The starting design is a 94-residue minibinder that lays its first strand alongside a strand of its target, a thioesterase superfamily protein from Desulfococcus. All structures and binding effects here come from computation rather than measurement, and they may be mistaken.

Target sequence: MEHPEESTAQEFTVDIDVRFRDLDAMGHVNNAVYFTYFEEGRKYFFYHLMQSQSAADFPFILARAECDYRRPIQLADPLSLRMHVSEMGGKSFILTYRLVHREDPSIVFATGKTVQVSYDYANQRTMTTSPEIRAKLAPYTAADAAR

Starting binder sequence: DFFFRVVVEAKLKDGKAVLTVEIERLDDGGNRVRSRFTFRVNDDDDDDDDDDDDLFARLALKFNEILEKLARADSPEEMLAAAAEALRELRALQ

Predicted complex (target, then binder):
């Protein structure tokens, strides 16, 4: 019938300003800097979720990170990084990222995913994601399946 | 649809922890060129899979160090060099 309704979970959005030092000699953002943009967005997402800027309140380690570079970024490009949880497991969750033009989100510069695993730093082992964190992630979690 | 791709992953395979760095790009002729670096942790501990997630997490901490180095490289060539050096260091630690 219709295709409509991809009533997605909320996206968490961070505006990213390209810095002159992010550019290579060709005037494009260095490929490695895209992961730094993802990291910055993830940091602010966790600050928002936990209402804290203390890294000790973010009991996660990364187990996977990937980035598809789709369009070069130039200094004048106004960036919006958009994130949501595309999969929620017992100990881990997947963040999916879209780095898009702030004024025209159909222009996609990069897409990516990171796998965060809940980690008990004191005991040096993985742990089940707490119910509190799961509840905070839920508004940003896609309802069900990855299609 | 992409002109450059980077994947860094820590996972378990057959009871062994494996760290992979893969970098894919297009060459001048439009052909995809892939560089893949793999490090396998020697499996000396209990092979029972009830704590496989803990082995996985320990490996993931090491890949975070690699990801940080890759994220600070100024070029694809520097990324490849950083990946190779990091894996060399891991092998030396045994």
């Amino acid at each position: 019938m219709e295709h409509p309704e991809e009533s997605t979970a909320q996206e968490f959005t961070v505006d990213i300003d390209v810095r002159f030092r992010d550019l290579d000699a060709m005037g494009h953002v260095n490929n490695a800097v895209y992961f730094t943009y993802f990291e910055e967005g993830r940091k602010y997402f966790f600050y928002h979720l936990m209402q804290s800027q203390s890294a000790a309140d973010f009991p996660f380690i990364l187990a996977r990170a990937e980035c598809d570079y789709r369009r070069p970024i130039q200094l004048a490009d106004p960036l919006s990084l958009r994130m949501h949880v595309s999969e929620m497991g017992g100990k881990s969750f997947i963040l999916t990222y879209r780095l898009v033009h702030r004024e025209d989100p159909s222009i996609v510069f990069a897409t990516g995913k990171t796998v965060q695993v809940s980690y008990d730093y004191a005991n040096q082992r993985t742990m089940t994601t707490s119910p509190e964190i799961r509840a905070k992630l839920a508004p940003y979690t896609a309802a069900d399946a990855a299609r | 649809d992409f002109f450059f791709r980077v994947v860094v992953e820590a996972k378990l395979k057959d009871g062994k922890a494996v760290l992979t760095v893969e970098i894919e790009r297009l060459d001048d002729g439009g052909n995809r060129v892939r560089s893949r670096f793999t490090f396998r942790v020697n499996d000396d501990d209990d092979d029972d899979d009830d704590d496989d997630d803990d082995l996985f997490a320990r490996l993931a901490l090491k890949f975070n160090e690699i990801l940080e180095k890759l994220a600070r490289a100024d070029s694809p060539e520097e990324m490849l060099a950083a990946a190779a050096e990091a894996l060399r260091e891991l092998r030396a630690l045994q």

Binder residues F3, F4, V6, V8 and A10 form backbone hydrogen bonds with target Y69, C67, A65 and A63. Along this seam, binder D1, R5 and E9 make salt bridges with target R70, E66 and D68, and R64, respectively. The binder's first helix rests on target I61 through A65, F35, V117 and Y119, while M79 in its second helix meets target N31 and A32. Each mutant is compared with the parent, meaning the best design up to that point.

We begin with D74N, in a binder loop where the aspartate only grazes target N30. The D74N form is predicted to grip the target about as tightly as the parent, which stays in place. The asparagine brushes target N30, N31 and A32, and such glancing contact suggests that the charge here matters little.

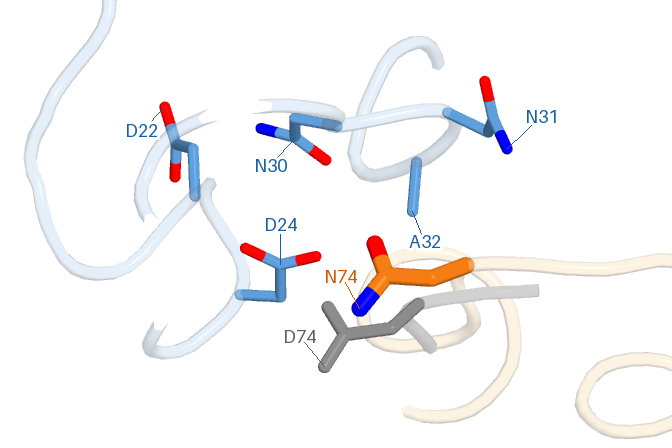
Binder substitution D74N near target N30, N31 and A32, with the old side chain gray, the new one orange and target residues blue. Throughout, dashed lines are the polar contacts of just the one model drawn; the text counts only contacts that most of the models share.

A57V changes an alanine in the binder's first helix that lies against target Y119. It may render the binder more potent at binding, according to the prediction, and this mutant becomes the parent. Valine keeps the same partner, and its extra methyl groups plausibly cover more of the aromatic ring. Elsewhere, binder V6 loses contact with target Y69.

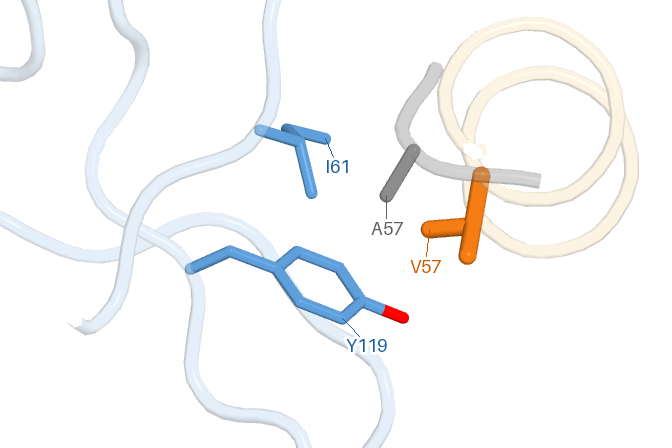
Binder substitution A57V with target I61 and Y119.

Next door, F56Y adds a hydroxyl to a binder ring that sits on target I61 and A63. Following F56Y, the modelled complex shows impaired binding, so phenylalanine stays. The tyrosine leaves both partners for target T126. Perhaps the nonpolar patch offers the hydroxyl no hydrogen bond to replace those it would make with water.

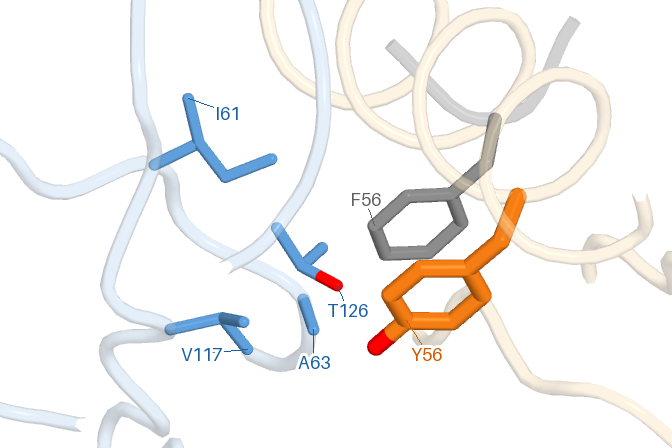
Binder substitution F56Y with target I61, A63, V117 and T126.

F4W and V7D arrive together on the binder's first strand. F4 nestles against target N31 and Y69, and V7 against target E66. This mutant's affinity is estimated to be far lower than the parent's, and it is dropped. Tryptophan retains Y69 but loses N31. The aspartate forms a salt bridge with target R64, yet sits near the like-charged E66, and binder E9 loses its own bridge to R64. Charge repulsion, aspartate's poor fit to strands or the bulkier ring could each be responsible.

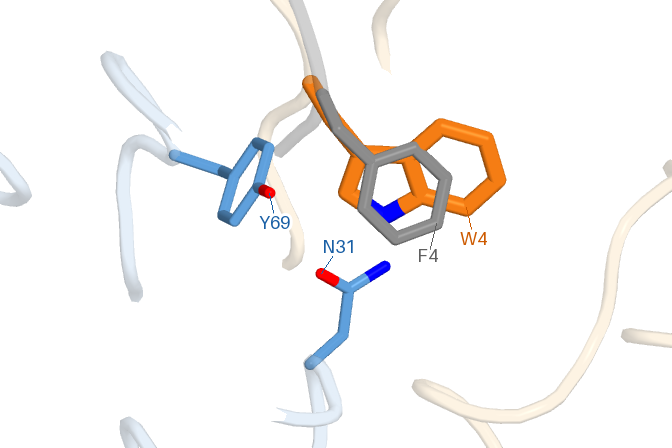
Binder substitution F4W with target N31 and Y69.

Back on the binder's first helix, A60L replaces an alanine that touches target I61. The A60L form is expected to hold the target more tightly, and it takes over as parent. Leucine reaches both I61 and A63, probably filling nonpolar space that alanine leaves open. Binder N64 also gains a hydrogen bond to the backbone of target L62, while binder F63 loses contact with target A65.

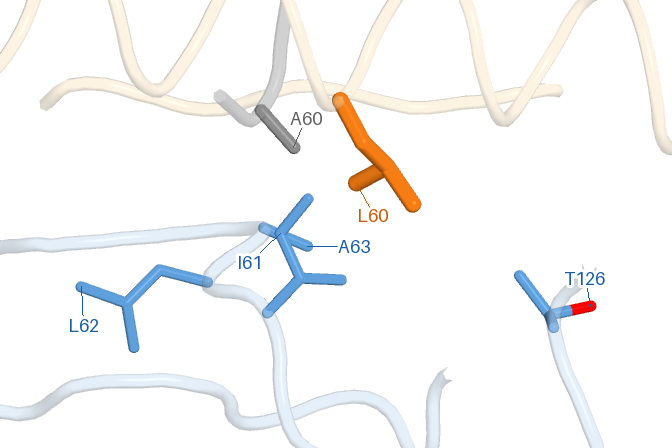
Binder substitution A60L with target I61, L62, A63 and T126.

F4Y revisits the binder ring that lies against target N31 and Y69. It may leave the binder equally potent in the model, and the parent is retained. Tyrosine preserves both contacts and the backbone bond to Y69, so the hydroxyl seems tolerated without adding anything.

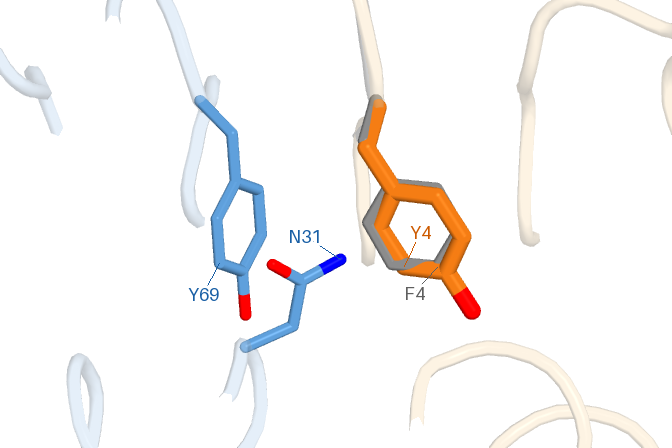
Binder substitution F4Y with target N31 and Y69.

The next mutant combines F3Y with A73E. Binder F3 spreads across target Y69, R70, R71 and P72, whereas binder A73, in a loop, just skims target A32. With these substitutions, the complex is predicted to show impaired binding, and neither is kept. Both new residues have the same partners as the old ones, so the contacts do not explain the loss or say which substitution causes it.

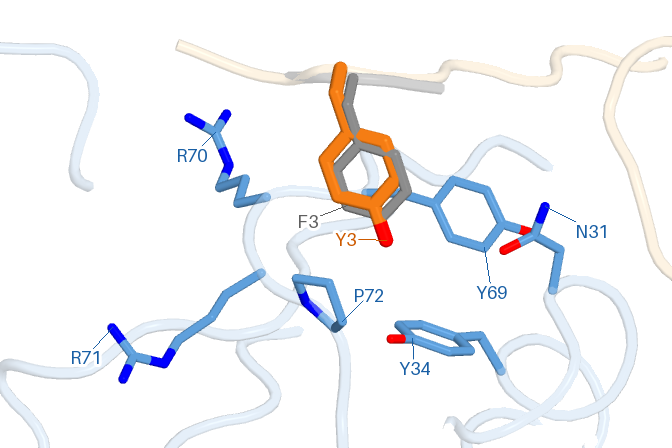
Binder substitution F3Y with target N31, Y34 and Y69 through P72.

D48S and A71S each introduce a serine. Binder D48 is a loop residue with no lasting target contact, and binder A71, in the first helix, lightly touches target A32. The estimated affinity is higher than the parent's, and both substitutions are carried forward. S48 still has no steady partner, S71 brushes target A32 and F35, and the backbone of binder A73 gains a hydrogen bond to target N30. A subtle repositioning of that loop may help, though neither serine can be credited alone.

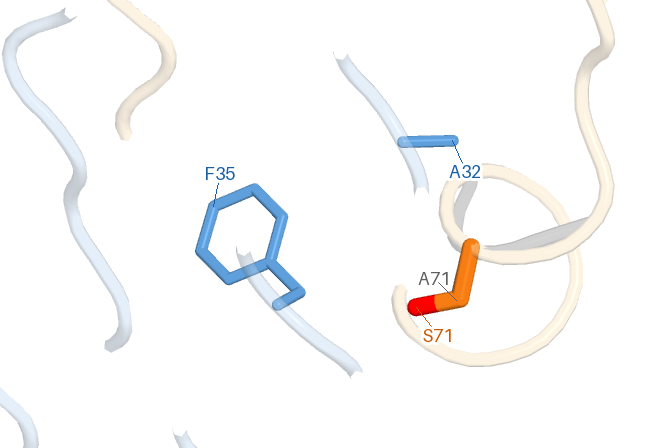
Binder substitution A71S with target A32 and F35.

F4L removes the binder's aromatic ring from beside target N31 and Y69. The F4L form is computed to grip less tightly, and it is set aside. Leucine keeps the local contacts and binder V6 regains target Y69, but binder A73 and D74 lose their backbone hydrogen bonds to target N30. The cost may therefore arise indirectly, through that loop.

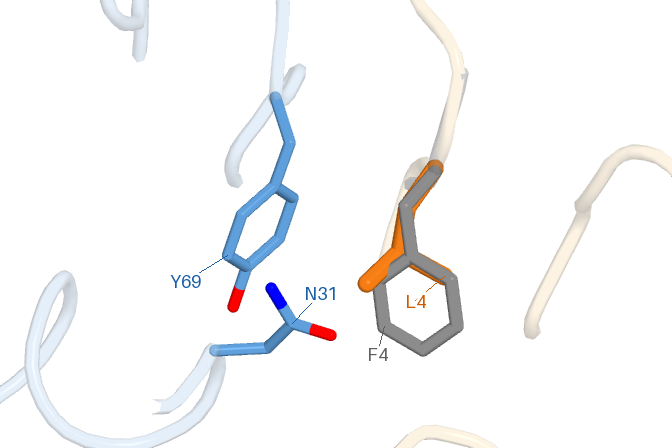
Binder substitution F4L with target N31 and Y69.

R5N replaces the binder arginine that forms a salt bridge with target D68. The prediction is that it may render the binder far less potent, so arginine remains. Asparagine hydrogen-bonds to the backbone of target C67 instead, and the end of the strand rearranges. Binder F3 loses its backbone bond and packing with target Y69, while binder F2 moves from target D68 to Y69, R70 and R71. The long, positive side chain probably helps hold the strands in alignment.

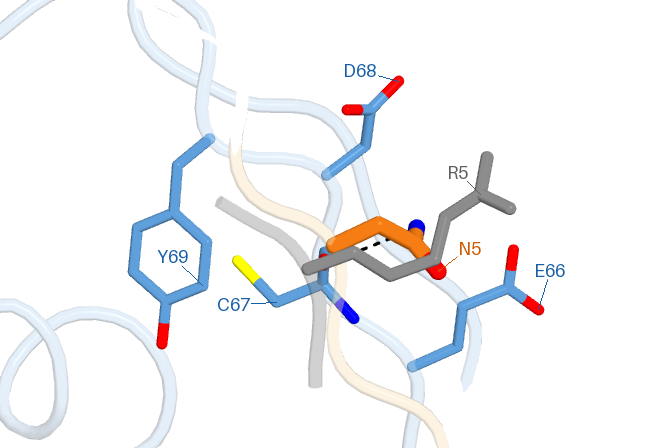
Binder substitution R5N with target E66, C67, D68 and Y69.

Just ahead of the strand, F2T alters the binder residue resting on target D68. Following F2T, the complex is expected to bind less well, and the parent stands. Threonine still touches D68, so the list of partners gives no explanation, although a smaller side chain presumably buries less surface.

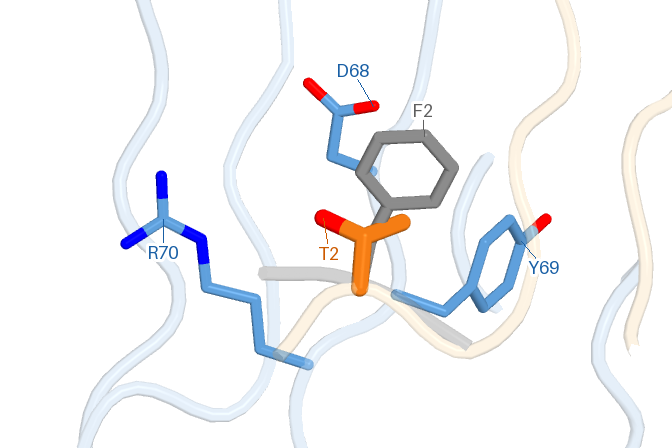
Binder substitution F2T with target D68, Y69 and R70.

L70I swaps one isomer for another in the binder's first helix, where leucine scarcely reaches target A32. Affinity is estimated to be close to the parent's, and the substitution is not adopted. Isoleucine makes the same faint contact, so the target probably senses little of the change in branching.

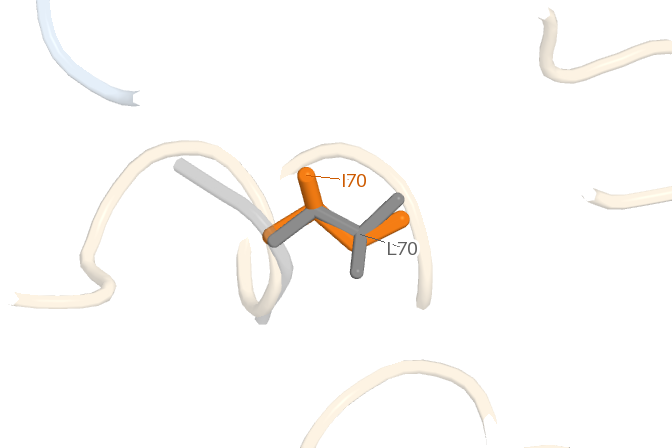
Binder substitution L70I, with no target residue close enough to be drawn.

F63L comes paired with A82I. Binder F63 lies over target L62, A63 and R64, while binder A82, in the second helix, has no steady target contact. This form is predicted to grip more tightly and becomes the parent. L63 keeps L62 and A63 but gives up R64, and I82 has no steady partner either. Leucine might fit the patch more comfortably, or isoleucine might firm up the binder's own packing; the pair does not separate these possibilities.

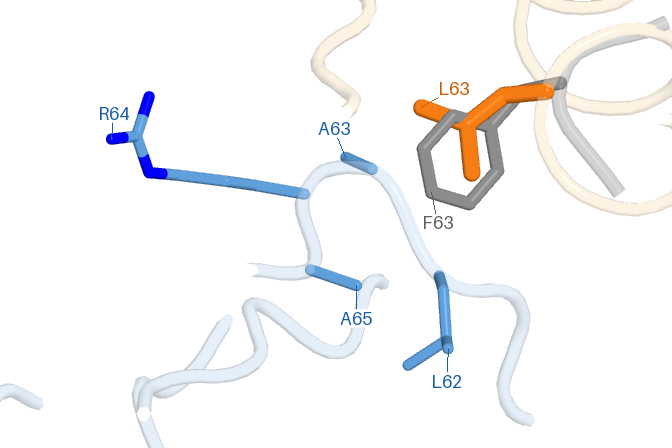
Binder substitution F63L with target L62, A63, R64 and A65.

On this parent, F4L is combined with V8L. Binder F4 still contacts target N31 and Y69, and binder V8 bonds to target A65 through its backbone. The pair may leave predicted potency about the same, and the parent is unchanged. Both leucines preserve these interactions. Since F4L alone was unfavorable earlier, either the newer parent accommodates it or V8L compensates.

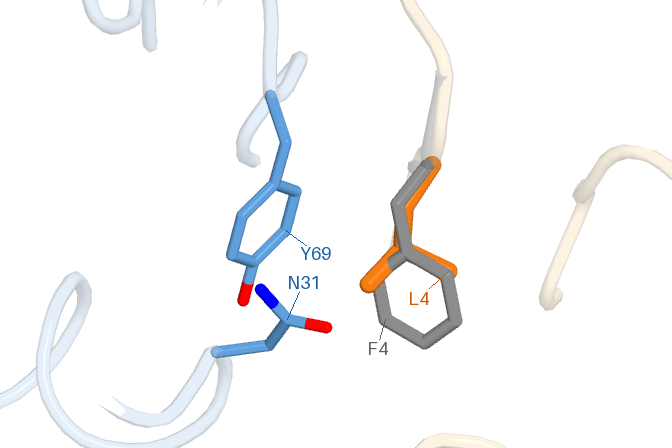
Binder substitution F4L, from the mutant with V8L, beside target N31 and Y69.

Another mutant joins F4L, again at the binder position facing target N31 and Y69, with E85A, at a second-helix position lacking steady target contact. The modelled complex shows essentially unchanged binding, so neither is taken up. L4 holds its partners and A85 gains none. Binder A73 again loses its bond to target N30, this time with no net penalty, which cautions against treating that bond as decisive.

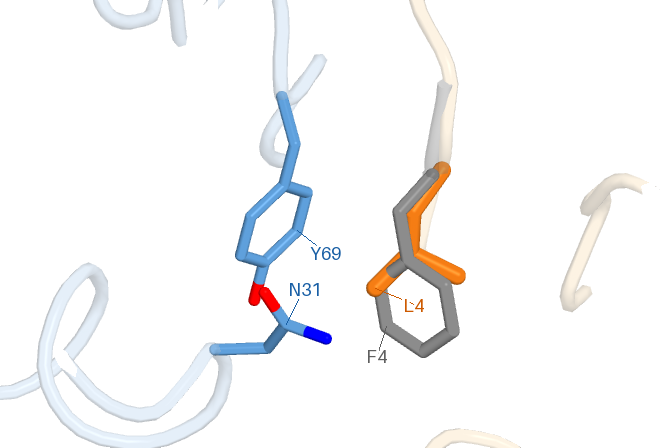
Binder substitution F4L, from the mutant with E85A, beside target N31 and Y69.

The best design overall carries D48S, A57V, A60L, F63L, A71S and A82I. It is predicted to bind far better than the start, with a confidently modelled interface.

Final binder sequence: DFFFRVVVEAKLKDGKAVLTVEIERLDDGGNRVRSRFTFRVNDDDDDSDDDDDDLFVRLLLKLNEILEKLSRADSPEEMLAIAAEALRELRALQ

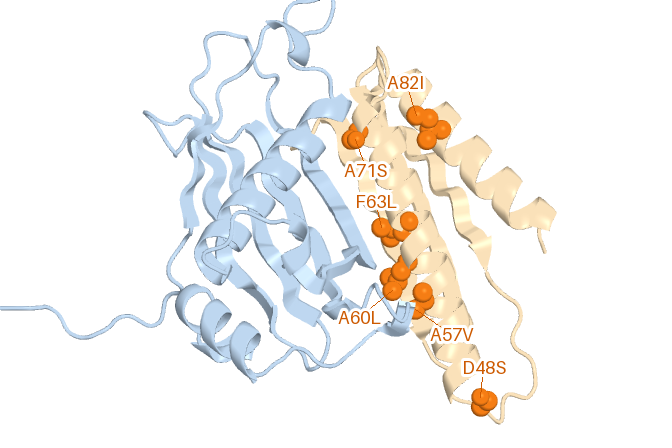
The whole final complex, with the target pale blue, the binder pale orange and side chains that differ from the start shown as orange spheres.

For this target, the predictions favor a binder strand paired with target A63 through Y69, with arginine at binder position 5 facing the acidic E66 and D68. They favor keeping phenylalanine at binder positions 2 and 3, although position 3 was changed only as part of a pair. Position 4, against target N31 and Y69, accepts phenylalanine or tyrosine, while leucine breaks even only in some combinations.

On the binder's first helix, the predictions favor nonpolar side chains: phenylalanine at 56, valine at 57 against target Y119, and leucine at 60 over target I61 and A63. Leucine at 63, serines at 48 and 71, and isoleucine at 82 have support only in pairs. The changes predicted to be worth avoiding are asparagine at 5, threonine at 2, tyrosine at 56, F3Y with A73E, and F4W with an aspartate at 7 beside target E66.